# Antibody mutations against an Smr domain-containing protein

The target was an Smr domain-containing protein from Alphaproteobacteria.

Target sequence: MDVSQVFDLNGKGAVEALALVEAALQEQRRDEEVKLWFKFDPPQPGGGETLFQPVGRRLRDAIKHGHAVRAMPAQGGGWIVRLAAKVR

Starting antibody Fv, with heavy (H:) and light (L:) chains each numbered sequentially: VH: EVKLDETGGGLVQPGRPMKLSCVASGFNIRDFAINWVRQSPEKGLEWVAQIIFFGDSSETYYSDSVKGRFTISRDDSKSSVYLQMNNLRVEDMGIYYCTGFQNFLDYWGQGTSVTVSS VL: DVVMTQTPLSLPVSLGDQASISCRSSQSLLSSLGFNNLRWYLQKPGQSPKVLIYKASNRASGVPDRFSGSGSGTDFTLKISRVEAEDLGVYFCSQDLDDSETFGGGTKLEIK

All structures and binding effects described here were computed, not measured.

## CDR-H3 and the light-chain loops

Predicted binding by the first candidate, H:N103→L with L:D98→M, trailed far behind that of the parent sequence. No reliable pose emerged. H:N103 had rested against the target's P42 and hydrogen-bonded to the backbone of A74, G76 and G77 (target residues carry no prefix). Leucine has no polar side chain to offer that loop, a plausible cause, although the light contact between L:D98 and M1 was also at stake.

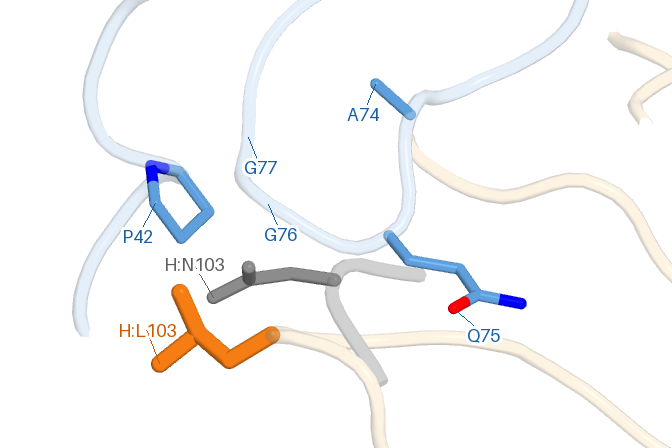
H:N103→L near P42 and A74 to G77, with the old side chain gray, the new one orange and target residues blue. Throughout, dashed lines are the polar contacts of just the one model drawn; some don't hold up in repeat predictions, and the text doesn't count them.

For H:N103→E with L:S32→M, the computed call was greatly weakened binding. The model could not place this candidate with confidence. Glutamate is polar but lacks asparagine's ability to donate hydrogen bonds, while methionine removed the hydroxyl from L:S32, which had bonded to D2 and the V3 backbone.

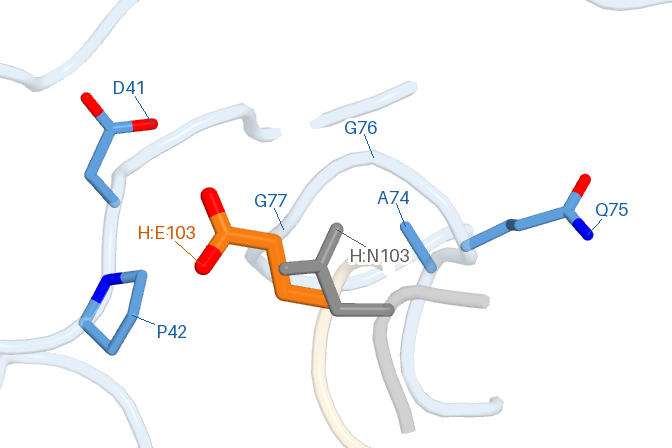
H:N103→E near D41, P42 and A74 to G77.

The combination of H:G55→S, L:R39→S, L:D98→A and L:D99→K had a strongly unfavorable predicted effect. It left no dependable pose. The first three positions had only grazed the target, but L:D99 had formed salt bridges with R70 and R82. A lysine facing those arginines was the likeliest problem.

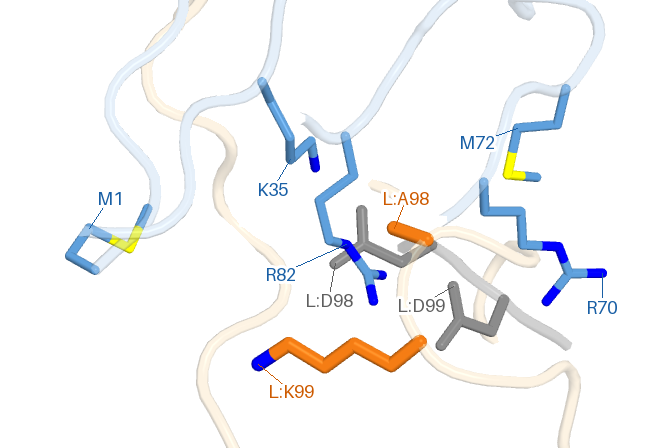
L:D99→K and L:D98→A near M1, R70 and R82.

## CDR-H2 and the target's helical face

The modelled verdict on H:D31→N, H:F54→W, H:Q102→H and L:R39→K was much poorer binding. The complex became uncertain. H:F54 had nestled among G56, R60, A71 and W79, where tryptophan may have been too bulky. The other mutations altered residues near P43, P42 and Q75, so the cause was not isolated.

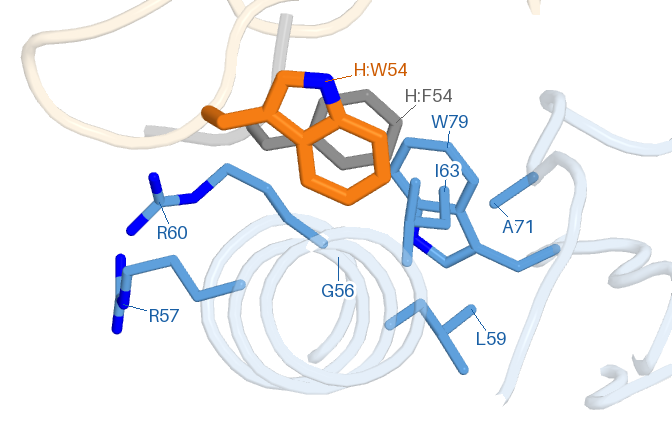
H:F54→W among G56, R60, A71 and W79.

For H:N28→V with H:G55→V, far weaker binding was computed. No credible pose was found, and the old contacts did not explain why: H:N28 had no steady partner and H:G55 merely brushed R57. Perhaps the loop needed a backbone shape that glycine adopts more readily than valine.

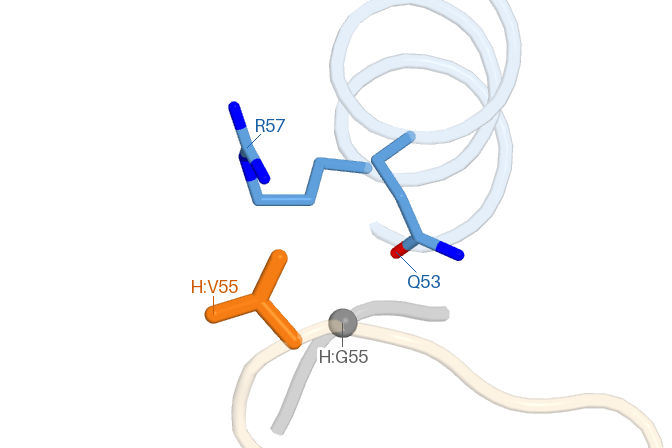
H:G55→V near Q53 and R57.

Together, H:S57→E, H:F104→Y, H:D106→Q and L:S32→M were predicted to enhance affinity. This candidate became the parent sequence. Where serine had skimmed R60, H:E57 formed salt bridges with R60 and K64, a natural match for this basic helix. H:Y104 still lay against Q75 and G76 and gained a backbone hydrogen bond to Q75, while H:N103 traded its bonds to A74 and G76 for a backbone bond to Q75. H:F101 also reached P73.

L:M32 kept the backbone bond to D2 and replaced serine's other bonds with packing against V3 and S4; H:Q106 made no steady contact. No single mutation could be credited, but the tolerance of methionine here suggested that H:N103→E had been the liability in their earlier pairing.

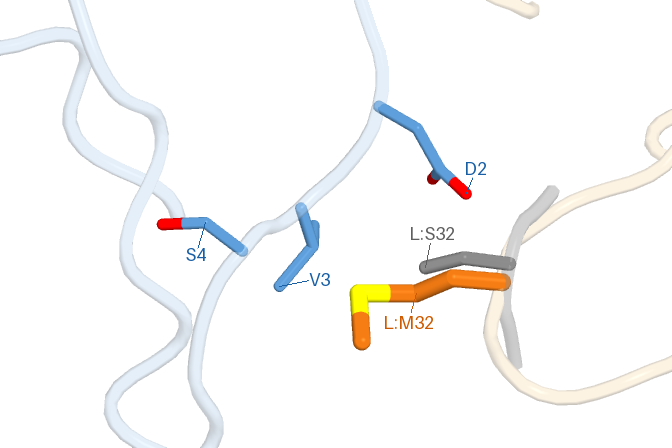
L:S32→M beside D2, V3 and S4.

Predicted binding with H:F54→E, H:Q102→I, H:Y104→L and L:D99→E fell far short of the new parent's. The pose could not be established. This candidate removed aromatic rings from both the W79 patch and the Q75 loop, changed a neighbor of P42 and lengthened the acid facing R70 and R82. Burying a charge in place of H:F54 was probably costly.

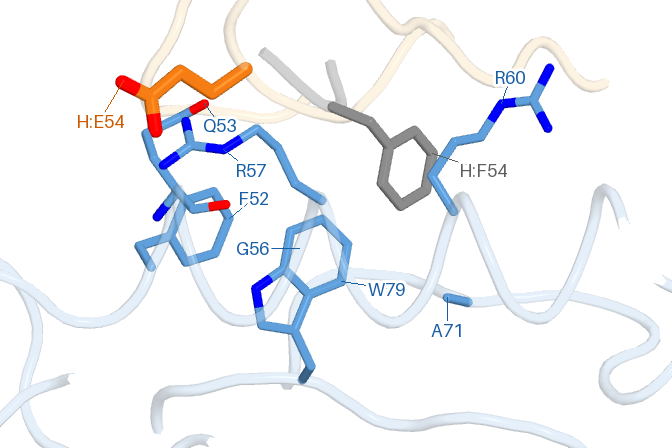
H:F54→E, laid onto the parent's pose, near G56, R60, A71 and W79.

## The Q75 loop and the W79 patch

For H:N103→Y with L:L97→E, the prediction was weakened binding. Tyrosine touched P42 and G76 but lacked asparagine's backbone bond to Q75, suggesting that the larger residue disturbed the fit between the loops. L:E97 lost leucine's faint contact with K35, and the contacts of L:M32 with V3 and L:D99 with M72 also disappeared.

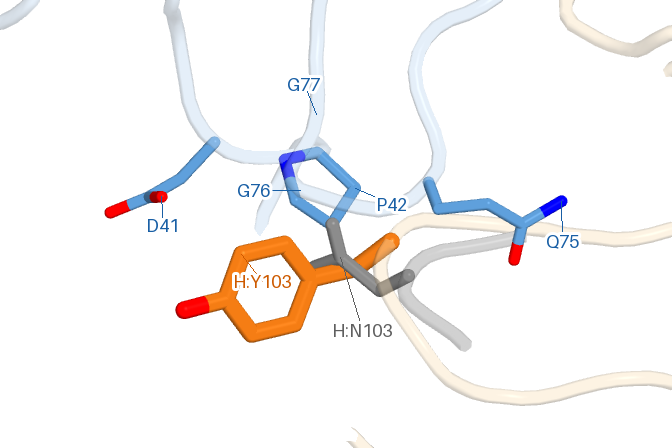
H:N103→Y near P42, Q75 and G76.

The computed effect of H:F54→W with L:S31→N was highly unfavorable. No convincing complex formed in the model. Because L:S31 had only grazed D2, this second tryptophan result strengthened the inference that the space beside G56 and A71 suited the smaller phenylalanine ring.

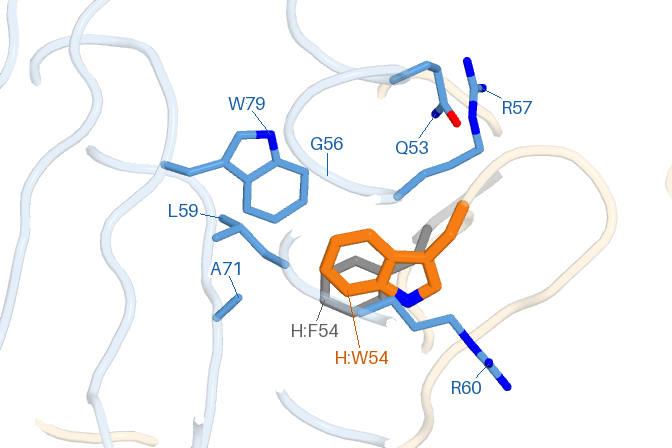
H:F54→W near G56, R60, A71 and W79.

With H:R30→L and H:F53→L, modelled binding worsened sharply. Both original residues had been marginal contacts, near F52, Q53 and W79, and both leucines made backbone hydrogen bonds to Q53. H:N103 gained contact with G77 and L:F35 with W37. However, H:F54 left A71, and H:N103 and H:Y104 lost their backbone bonds to Q75. The peripheral gains apparently did not compensate for these central losses.

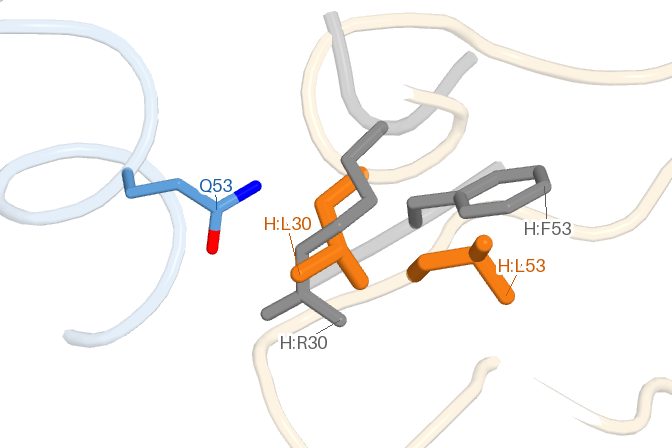
H:R30→L and H:F53→L beside Q53.

Calculations for H:I52→M, H:F53→R, H:G55→S and L:D99→E gave much weaker binding. No trustworthy pose remained. H:I52 had sat against M72, P73 and W79, and the H:G55 backbone had bonded to Q53. Three consecutive-loop changes, including an arginine near a basic helix, may have disrupted this region, though the longer acid at L:99 could also have contributed.

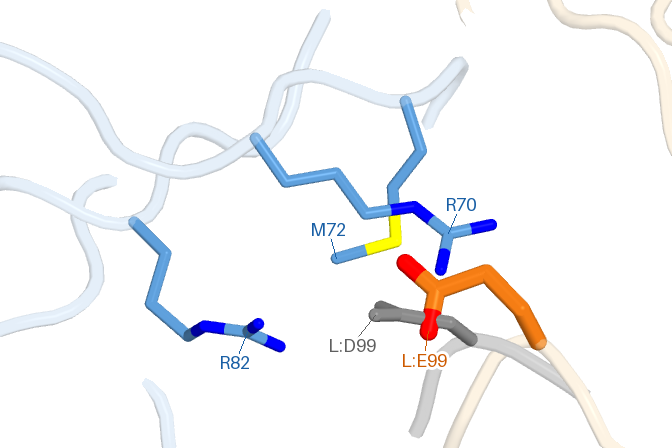
L:D99→E, laid onto the parent's pose, near R70, M72 and R82.

The set H:N103→Y, H:Y104→G, L:M32→I and L:D99→A was predicted to reduce affinity severely. Its placement was unresolved. Glycine removed the ring against Q75 and G76, and alanine removed the charge paired with R70 and R82. With the residues facing P42 and V3 changed too, several anchors probably weakened at once.

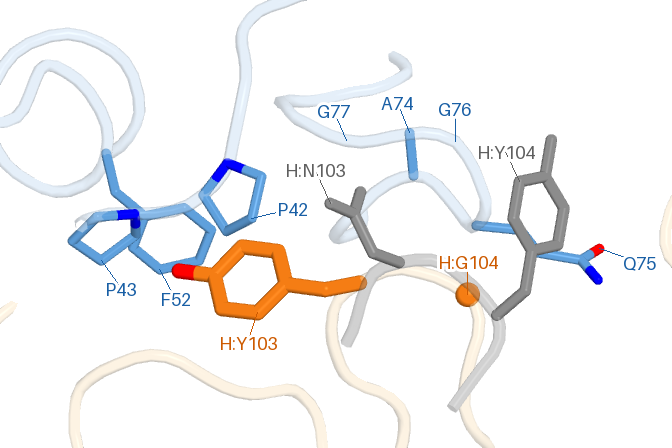
H:N103→Y and H:Y104→G near P42, Q75 and G76.

## CDR-H1 and the CDR3 loops

Predicted binding by the H:D31→N and L:S100→Y variant surpassed that of the parent sequence. Both mutations were carried forward. Aspartate had sat loosely near P43, F52 and Q53, whereas H:N31 settled against P43 and F52 and hydrogen-bonded to Q53. A neutral amide plausibly suited this partly nonpolar patch better than a charge. L:D99 lost its contact with M72. Position L:100 had no steady target contact before or after, but an indirect contribution could not be excluded.

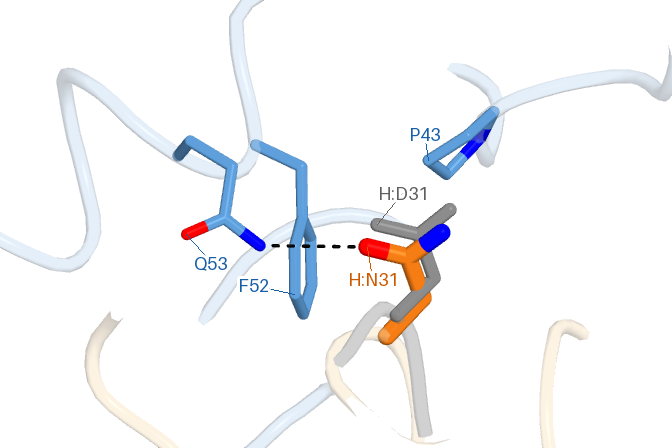
H:D31→N beside P43, F52 and Q53.

For H:F53→L with L:D99→L, the computed call was greatly weakened binding. No pose was well supported. Leucine at L:99 could not form salt bridges with R70 and R82. Yet H:F53→L had already appeared in a much weaker candidate, so that ring may have mattered despite its slight contact with W79.

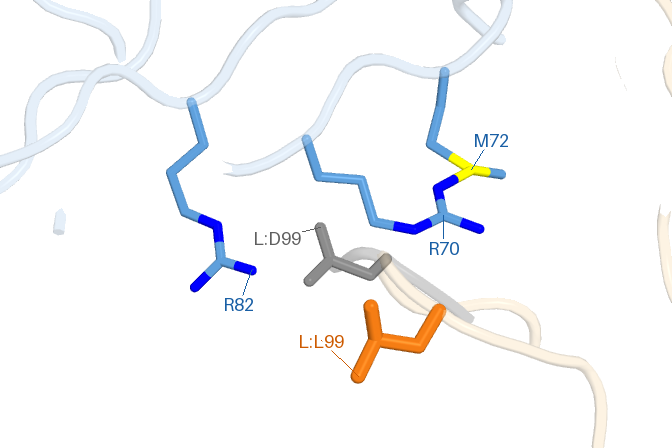
L:D99→L near R70, M72 and R82.

The pair H:F101→I and H:Y104→R had a strongly unfavorable modelled effect. The antibody shifted on the target. H:I101 met G66 instead of P73 and Q75, while H:R104 left the Q75 loop to bond with Q26 and lie against Q28 and H67. The H:N31 contact with P43, the H:N103 bond to Q75 and the L:D99 bridge to R82 were lost. The two rings had probably helped to seat the whole antibody.

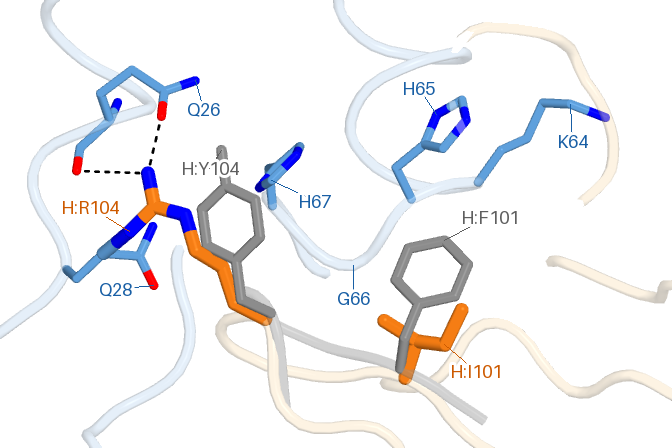
H:Y104→R and H:F101→I near Q26, Q28, G66 and H67, with the old binder laid onto the new pose.

With L:D96→S and L:L97→F, predicted binding held about steady. The parent sequence was retained. Serine hydrogen-bonded to Q75, which aspartate had only brushed, and phenylalanine exchanged leucine's M1 contact for packing against D2 and a backbone bond to K35. This edge seemed tolerant, although its new bonds brought no clear gain.

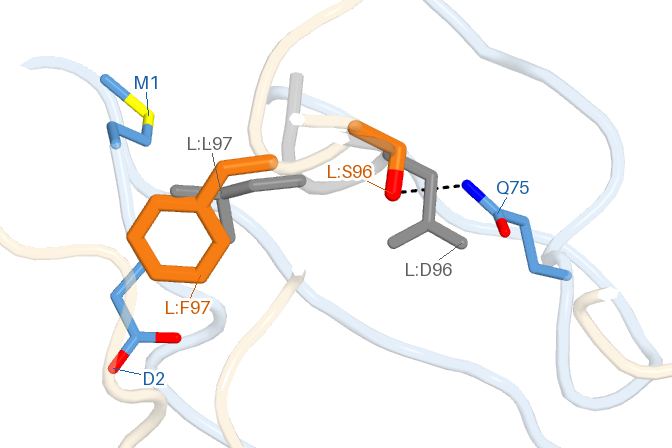
L:L97→F and L:D96→S near M1, D2 and Q75.

For H:F53→Y, H:Y104→H, H:Q106→L and L:F35→I, far weaker binding was computed. H:H104 only skimmed Q75 and G76 and lost the backbone bond to Q75, as did H:N103; H:F101 left P73. H:Y53 remained marginal, and neither H:L106 nor L:I35 held a steady contact. H:F54 and H:G55 gained backbone bonds to R57, and H:F54 reached I63, but these apparently did not offset the loosening of CDR-H3.

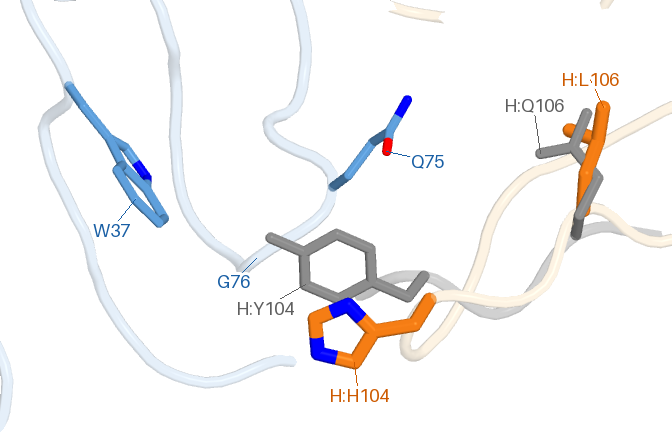
H:Y104→H and H:Q106→L near W37, Q75 and G76.

The mutations H:F101→L, H:Y104→S, L:F35→E and L:D98→Y were predicted to reduce affinity greatly. Leucine kept contact with Q75 but not P73, and serine scarcely reached Q75. The bonds from H:103, H:104 and L:R39 to Q75 all disappeared. L:Y98 lay against M1 instead of bonding to its backbone, and L:E35 found no partner. Smaller side chains in CDR-H3 again appeared to release the target loop.

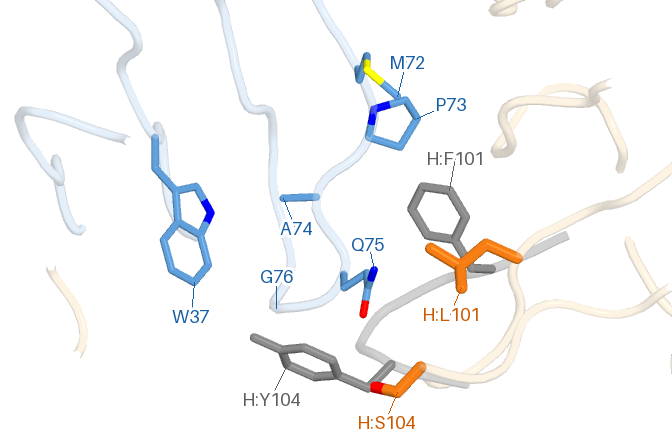
H:F101→L and H:Y104→S near P73, Q75 and G76.

## The whole interface

The best design carried H:D31→N, H:S57→E, H:F104→Y, H:D106→Q, L:S32→M and L:S100→Y. Its predicted binding was far better than that of the starting antibody, with moderate confidence in the modelled interface.

Final sequence: VH: EVKLDETGGGLVQPGRPMKLSCVASGFNIRNFAINWVRQSPEKGLEWVAQIIFFGDESETYYSDSVKGRFTISRDDSKSSVYLQMNNLRVEDMGIYYCTGFQNYLQYWGQGTSVTVSS VL: DVVMTQTPLSLPVSLGDQASISCRSSQSLLSMLGFNNLRWYLQKPGQSPKVLIYKASNRASGVPDRFSGSGSGTDFTLKISRVEAEDLGVYFCSQDLDDYETFGGGTKLEIK

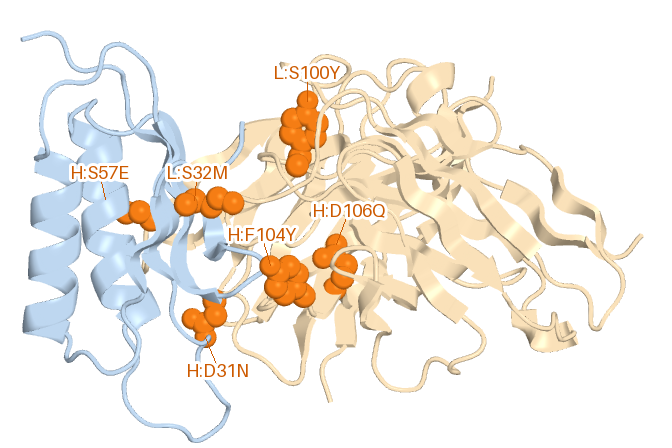
The final complex, with the target pale blue, the binder pale orange and side chains that differ from the start as orange spheres.

The predictions favored a CDR-H3 fitted closely to P73, Q75 and G76, with phenylalanine at H:101, asparagine at H:103 and tyrosine or phenylalanine at H:104. They also favored nonpolar H:I52 and H:F54 against W79, and acids opposite the basic patches: H:E57 and H:E59 at R60, with H:E57 reaching K64, and L:D99 at R70 and R82. At the edges, a neutral amide at H:31 suited P43, F52 and Q53, while L:L33 supplied nonpolar contact with V6 and W37.

The predictions disfavored candidates that enlarged or charged H:F54, shrank the CDR-H3 rings, or replaced H:F53, H:G55, H:N103 or L:D99, even with glutamate in the last case. Since mutations always came in groups, these preferences remained inferences. The most consistent warning was that new peripheral contacts did not make up for losing the backbone bonds to Q75.